# Fitting a helical minibinder to a chorismate mutase

A tryptophan, the only one in the target sequence, sits on a helix in the binding site, with hydrophobic and charged side chains around it and a polar loop close by. The target is a chorismate mutase from Halarsenatibacteraceae, or possibly one domain of it, and the binder is a helical miniprotein of 71 residues.

Target sequence: MLAIRGATTIKEDNKESVQNAVRELIKEIWSSNTINESEVISITFSTTSDIKSYYPAKAFRDLGYDRIPLFSSLEPEITGALDHTIRLLIYLERPNSRDVKHIYLNEAANLRPDLID

Starting binder: NKKVDFKDPRLLWLMDKIEISFKNIQKAFDLIKNNPDSEEIEDYIKLFRDSTRDFLSATEKFVAEIKKQLQ

Predicted complex (target, then binder):
């Protein structure tokens, strides 16, 4: 079993921004990790409390995925933590134990290199 | 409906999958061509076959969705 971490940020809290951010994050994860969709066991999403317009999990469903188990949570409120943030954790079952590439986009990338695996 | 909604998340995602799979076809072909004796040759062939299948599936779904919206 393998896990992939991902994060991104949005500029404005609205449905279209959440939808686009999730799609872009999933696109980069699928591309960088050569995802076979049958390998995906589950996806957990989290958001900072300032994202109230739309569920990232629903944005993932909007791409056409209706069977993968999804879970949504709220990020803990930590002083100095990045605002307007969407994070995810994807669990995979793969035949090959290849290294995974964790994906950090937009302002989430600005927190790395020391947090990106 | 006379027009296709190219802001529809499903259509946008199908377009992204077409792009991803196309890049993987090119990558797999280059890996096979440049590394014919590699111990990993079967992995490259698998990538090529799987990416070709994914490309065809995504393009068929894309066309089907466009036709549905143009009704």
């Amino acid at each position: 079993m393998l896990a992939i971490r991902g994060a991104t940020t949005i500029k404005e809290d609205n449905k279209e921004s959440v939808q686009n951010a999730v799609r872009e994050l999933i696109k980069e994860i699928w591309s960088s990790n050569t995802i076979n969709e049958s390998e995906v066991i589950s996806i957990t999403f989290s958001t900072t409390s300032d994202i109230k317009s739309y569920y990232p999990a629903k944005a993932f469903r909007d791409l056409g995925y209706d069977r993968i188990p999804l879970f949504s949570s709220l990020e803990p409120e930590i002083t100095g933590a990045l605002d307007h943030t969407i994070r995810l954790l994807i669990y995979l079952e793969r035949p090959n134990s290849r290294d995974v590439k964790h994906i950090y986009l937009n302002e989430a990338a600005n927190l790395r290199p020391d947090l990106i695996d | 409906n006379k027009k296709v909604d190219f802001k529809d998340p499903r259509l946008l995602w199908l377009m992204d999958k077409i792009e991803i799979s196309f890049k993987n076809i090119q990558k797999a072909f280059d890996l096979i061509k440049n590394n014919p004796d590699s111990e990993e040759i079967e992995d490259y062939i698998k990538l090529f076959r799987d990416s070709t299948r994914d490309f065809l599936s995504a393009t068929e779904k894309f066309v089907a969705e466009i036709k549905k919206q143009l009704q």

At the outset, the binder engages through its first helix. Its Trp13 lies against that tryptophan, the target's Trp30, while its Asp16, Lys17 and Glu19 form salt bridges. Each design modifies the best one so far, which we call the incumbent. All structures and outcomes here are computed predictions, and experiments might show something different.

## 1. K17Q

Lys17, on the binder's first helix, forms a salt bridge with the target's Glu37. Predicted binding with K17Q worsens sharply.

The variant has no reliably placed complex, so there are no new contacts to inspect. The missing bridge is an obvious suspect, but we cannot separate the cost of losing lysine from that of introducing glutamine. The starting binder remains the incumbent.

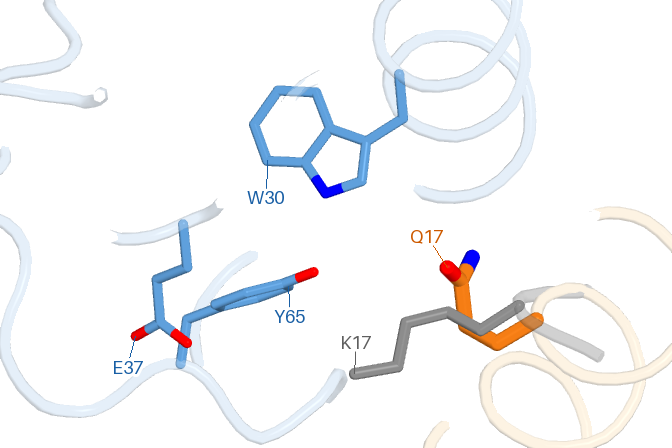
K17Q is shown with the old side chain in gray, the new one in orange, and the target's Trp30, Glu37 and Tyr65 in blue. Only one of the repeated predictions is pictured each time, with dashes for its possible hydrogen bonds; the discussion ignores those that don't recur across predictions.

## 2. D16G

The neighboring binder residue, Asp16, pairs with the target's Arg23 and Lys27. Once D16G is introduced, the design is predicted to become a much weaker binder.

No dependable binding geometry emerges. Glycine removes the charge facing these basic residues and also tends to destabilize helices, so either effect could be responsible. Asp16 stays.

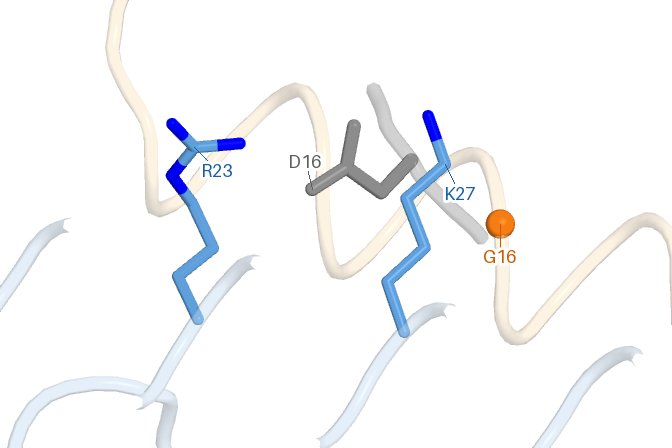
D16G is shown beside the target's Arg23 and Lys27.

## 3. D43V

Asp43, on the binder's second helix, has no consistent contact with the target in the incumbent. If the binder undergoes D43V, its complex is expected to form about as readily.

Valine finds no steady partner either, which probably explains the indifference. Elsewhere, binder Pro9 picks up the target's Gln19, but the substitution is not carried forward.

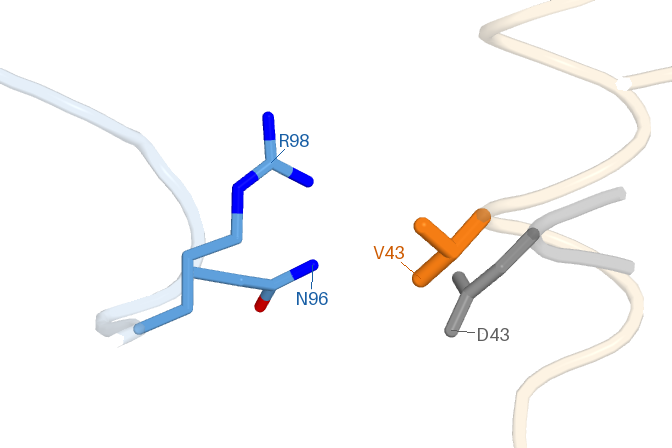
D43V is shown with the target's Asn96 and Arg98.

## 4. W13Y

The binder's Trp13 nestles among the target's Ile26, Lys27, Trp30, Leu63 and Tyr65, and hydrogen-bonds to that tyrosine. With W13Y, the computed affinity for the target falls steeply.

The binder can no longer be positioned with any certainty. Tyrosine is aromatic too, but its smaller ring presumably cannot cover this patch or place a hydrogen-bond donor as the indole does. Trp13 is retained.

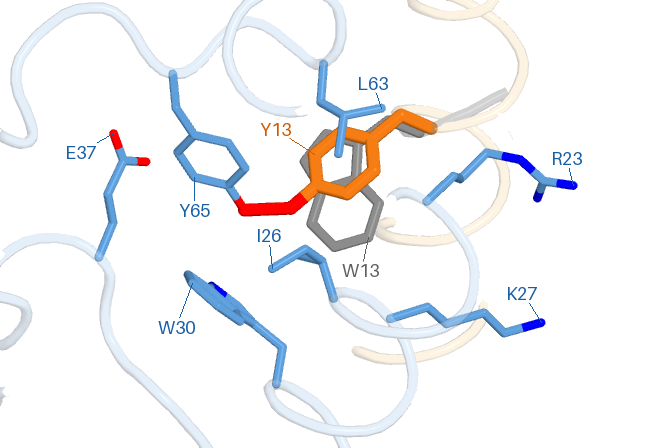
W13Y is shown among target residues including Ile26, Lys27, Trp30, Leu63 and Tyr65.

## 5. L12M

Leu12, on the binder's first helix, rests against the target's Arg23. The modelled interaction of the L12M variant loses strength against the incumbent.

Methionine touches the same arginine, so the contacts do not explain the loss. Its more flexible chain may cost more to hold in place. Leucine stays.

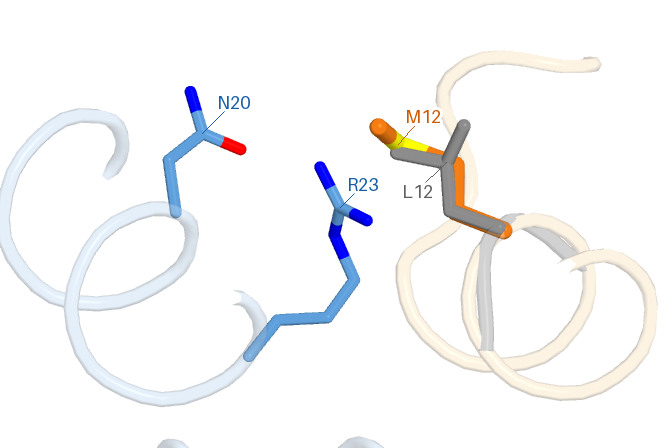
L12M is shown near the target's Asn20 and Arg23.

## 6. P9F+S21T

In the binder's first helix, Pro9 touches the target's Asp62, while Ser21 has no regular partner. Predicted binding with P9F+S21T improves, and this design becomes the incumbent.

Phe9 spreads across the target's Gln19, Arg23, Asp62 and Leu63, whereas Thr21 remains out of steady contact. Binder Ile20 now reaches target Trp30, and binder Asn24 meets target Thr34 and hydrogen-bonds to the backbone of Ile35. The bridge from binder Glu19 to target Lys27 is lost. The broader footprint of phenylalanine is a plausible cause of the gain, but the substitutions arrive together and neither can be credited alone.

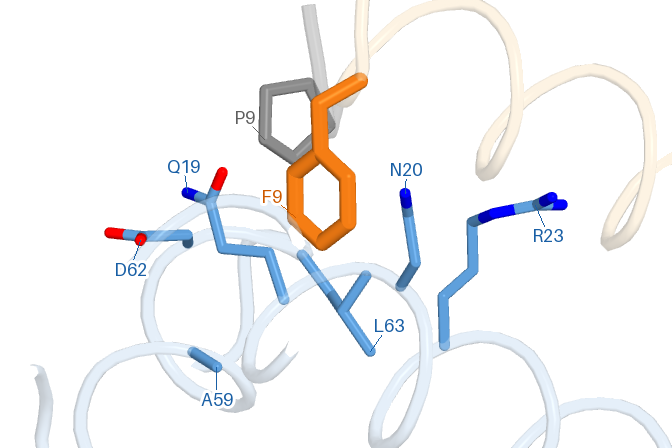
P9F is shown with target residues including Gln19, Arg23, Asp62 and Leu63.

## 7. K27P

The binder has its own Lys27, on the first helix, which hydrogen-bonds to the target's Thr34. Once K27P is introduced, the design becomes a far weaker binder in the prediction.

Proline makes no lasting contact. Binder Asp54 gains a hydrogen bond to target Asn36, but binder Asn24, Leu47 and Arg53 lose their respective links to target Ile35, Thr34 and Ser38. Lacking an amide hydrogen, proline probably distorts the helix and disturbs the fit along this loop. The incumbent stands.

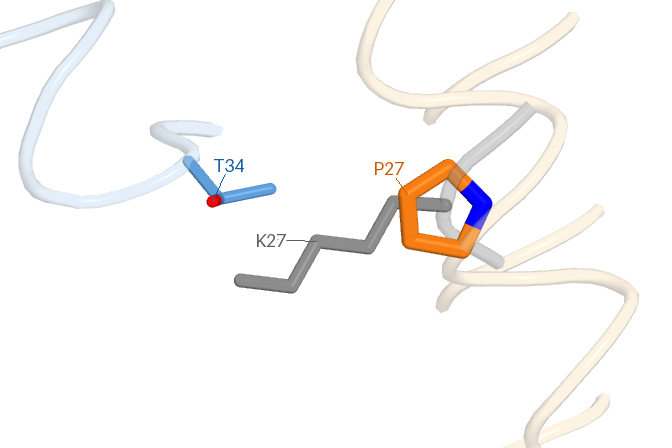
The binder's K27P is shown beside the target's Thr34.

## 8. I20V

Ile20, on the binder's first helix, lies against the target's Lys27, Trp30 and Ser31. With I20V, the predicted affinity falls.

Valine keeps the same neighbors. Binder Glu19 recovers its bridge to target Lys27, while binder Arg53 loses its hydrogen bond to target Ser38. Being a carbon shorter, valine likely fills the space less snugly. Isoleucine is kept.

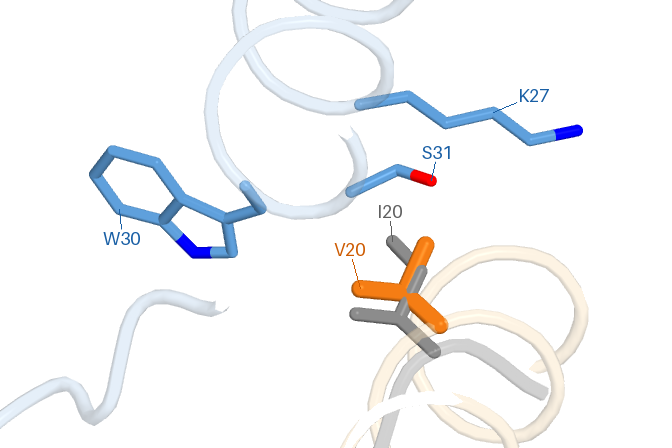
I20V is shown with the target's Lys27, Trp30 and Ser31.

## 9. L47F

On the binder's second helix, Leu47 contacts the target's Thr34. If the binder undergoes L47F, its complex is expected to form more readily, and the substitution joins the incumbent.

Phe47 keeps Thr34 and extends to the target's Asn36 and Arg98. Binder Lys27 now leans on Thr34 without hydrogen-bonding to it. The ring seems to help by spanning neighboring target loops, and its flat face suits amide and guanidinium groups.

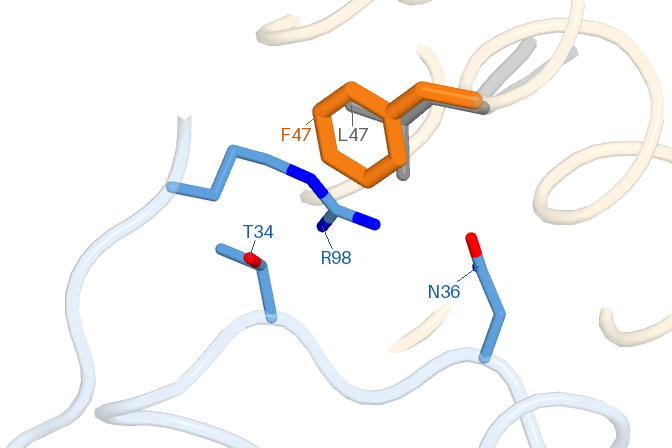
L47F is shown with the target's Thr34, Asn36 and Arg98.

## 10. K17L

Binder Lys17 still forms its salt bridge with target Glu37. The computed interaction of the K17L variant gains strength over the incumbent, which it replaces.

Leu17 only grazes the target's Trp30 and Tyr65. Binder Trp13 also loses its hydrogen bond to Tyr65, and binder Asp54 its contact with Glu37, so the contacts hardly account for the gain. Perhaps leucine, a good helix former, suits the edge of an aromatic patch better than lysine or the polar glutamine. Losing the bridge now looks insufficient to explain K17Q, although that substitution was made in an earlier background.

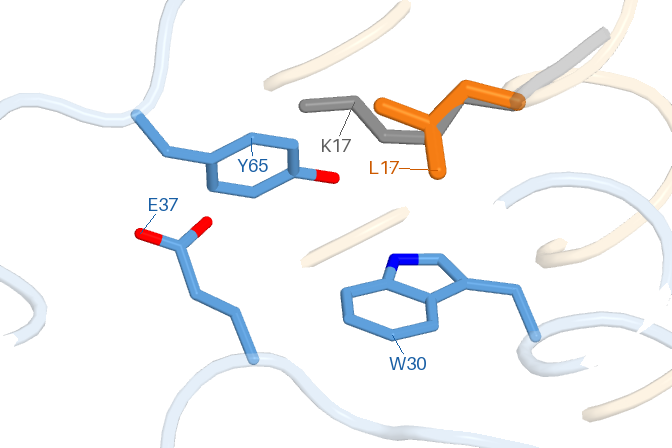
K17L is shown near the target's Trp30, Glu37 and Tyr65.

## 11. I20H+R53H

Binder Ile20 sits against the target's Lys27, Trp30 and Ser31, while Arg53, on the binder's second helix, hydrogen-bonds to target Ser38. Modelled binding with I20H+R53H worsens greatly.

His20 keeps Trp30 but shifts to the target's Thr34 and Ile35, bonding to the latter's backbone. His53 has no stable contact. New hydrogen bonds elsewhere, to target Thr34, Asn36 and Asn96, do not rescue the design. A polar ring may fit poorly in isoleucine's place, though the loss of arginine could matter too. Neither substitution is kept.

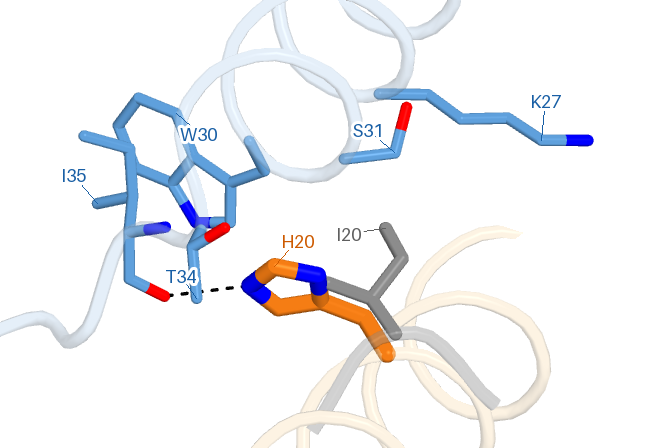
I20H is shown with the target's Lys27, Trp30, Ser31, Thr34 and Ile35.

## 12. S51L

Ser51, on the binder's second helix, hydrogen-bonds to the target's Asn36. Once S51L is introduced, the design is predicted to become a weaker binder.

Leucine touches Asn36 but cannot replace the bond. Other contacts rearrange: binder Asn24 moves its hydrogen bond from the backbone of target Ile35 to that of Trp30, and binder Asp43 gains a bridge to target Arg98. Extra bulk probably nudges the binder out of its preferred seat. Serine stays.

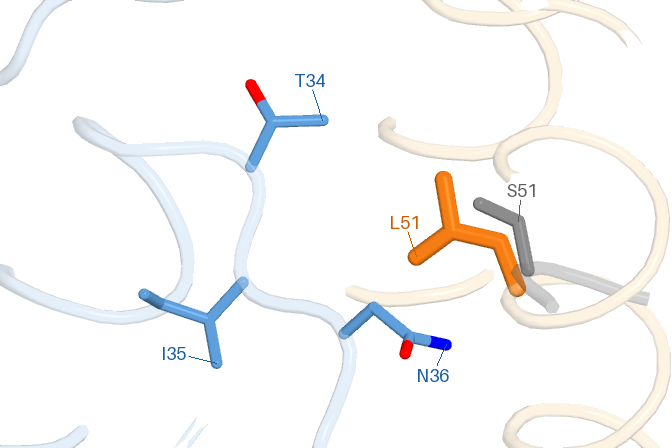
S51L is shown beside the target's Thr34, Ile35 and Asn36.

## 13. L12F

Binder Leu12 still lies along the target's Arg23. With L12F, the computed affinity stays about where it was.

Phenylalanine meets the same arginine and nothing new. A rigid ring may stand in for leucine better than flexible methionine does, but its added surface apparently goes unused. The incumbent keeps Leu12.

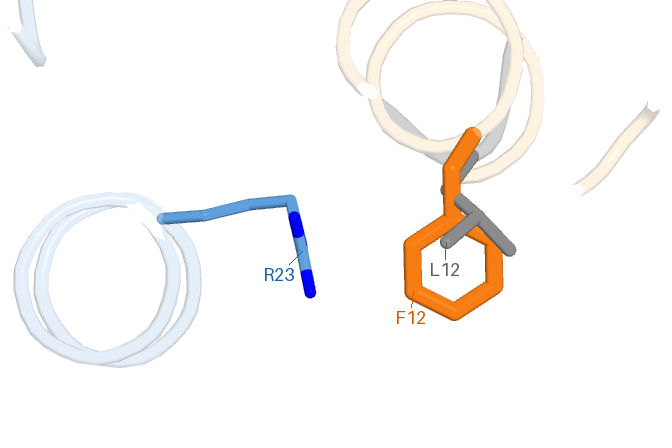
L12F is shown next to the target's Arg23.

## 14. S51Y

This design replaces binder Ser51, the hydrogen-bond partner of target Asn36, with tyrosine. The predicted interaction of the S51Y variant loses a great deal of strength against the incumbent.

Tyr51 contacts target Thr34 instead, and binder Phe47 loses its hold there. Binder Asn24 and Asp43 also lose their links to target Ile35 and Pro95, respectively. Taken with S51L, this suggests a cramped position that needs its hydroxyl on a short side chain. Ser51 is retained.

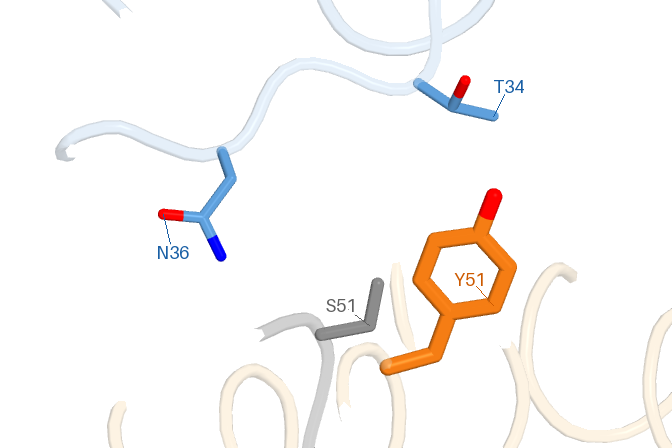
S51Y is shown with the target's Thr34 and Asn36.

## 15. L56F

Leu56, on the binder's second helix, makes no persistent contact with the target. If the binder undergoes L56F, its complex is expected to form about as readily as before.

Phenylalanine is likewise outside the interface, so it presumably has little to contribute. The incumbent is unchanged.

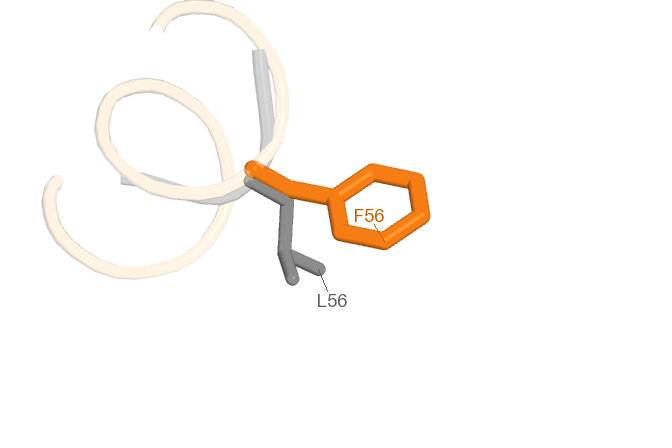
L56F is shown with no target residue close enough to draw.

## 16. F9M

Binder Phe9 covers the target's Gln19, Arg23, Asp62 and Leu63. Predicted binding with F9M holds.

Methionine keeps these partners except Arg23, suggesting that hydrophobic reach matters more here than aromaticity. With no clear gain, Phe9 stays.

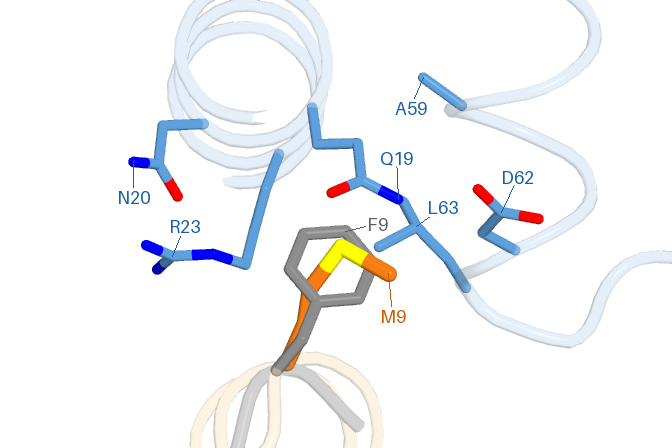
F9M is shown with target residues including Gln19, Arg23, Asp62 and Leu63.

## What this target wants from a binder

The best overall is design 10, which carries P9F+K17L+S21T+L47F. Its interface is modelled with confidence, and it is predicted to bind far better than the starting binder.

Final binder: NKKVDFKDFRLLWLMDLIEITFKNIQKAFDLIKNNPDSEEIEDYIKFFRDSTRDFLSATEKFVAEIKKQLQ

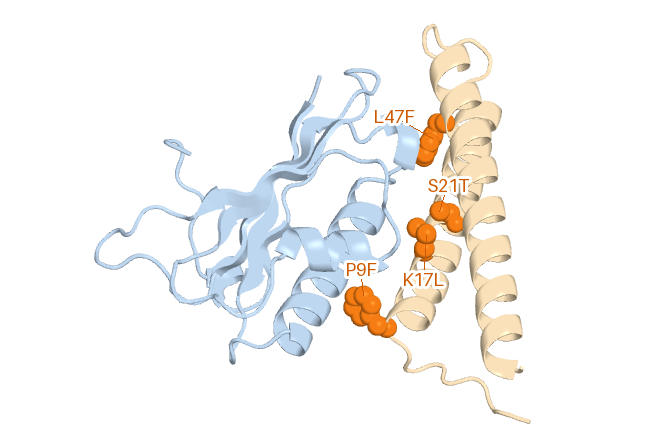
The final complex is shown with the target in pale blue, the binder in pale orange, and side chains that differ from the start as orange spheres.

The predictions favor a first helix with tryptophan at position 13 and isoleucine at 20, both against the target's Trp30, and aspartate at 16 facing the target's Lys27. Binder position 9 accepts a sizeable hydrophobe, phenylalanine or methionine, though its benefit is never separated from that of Thr21. Position 12 takes leucine or phenylalanine, and position 17 does better with leucine than with a salt-bridging lysine.

Along the target's loop around Thr34 and Asn36, they favor phenylalanine at binder position 47 and a small, hydrogen-bonding serine at 51. Binder Asn24, Arg53 and Asp54 add hydrogen bonds nearby, although their individual worth is untested.

They argue against proline or glycine at the helical contact positions 27 and 16, smaller side chains at 13 and 20, methionine at 12, glutamine at 17, paired histidines at 20 and 53, and bulk at 51. Hydrophobic substitutions that do not reach the target bring no predicted gain on their own.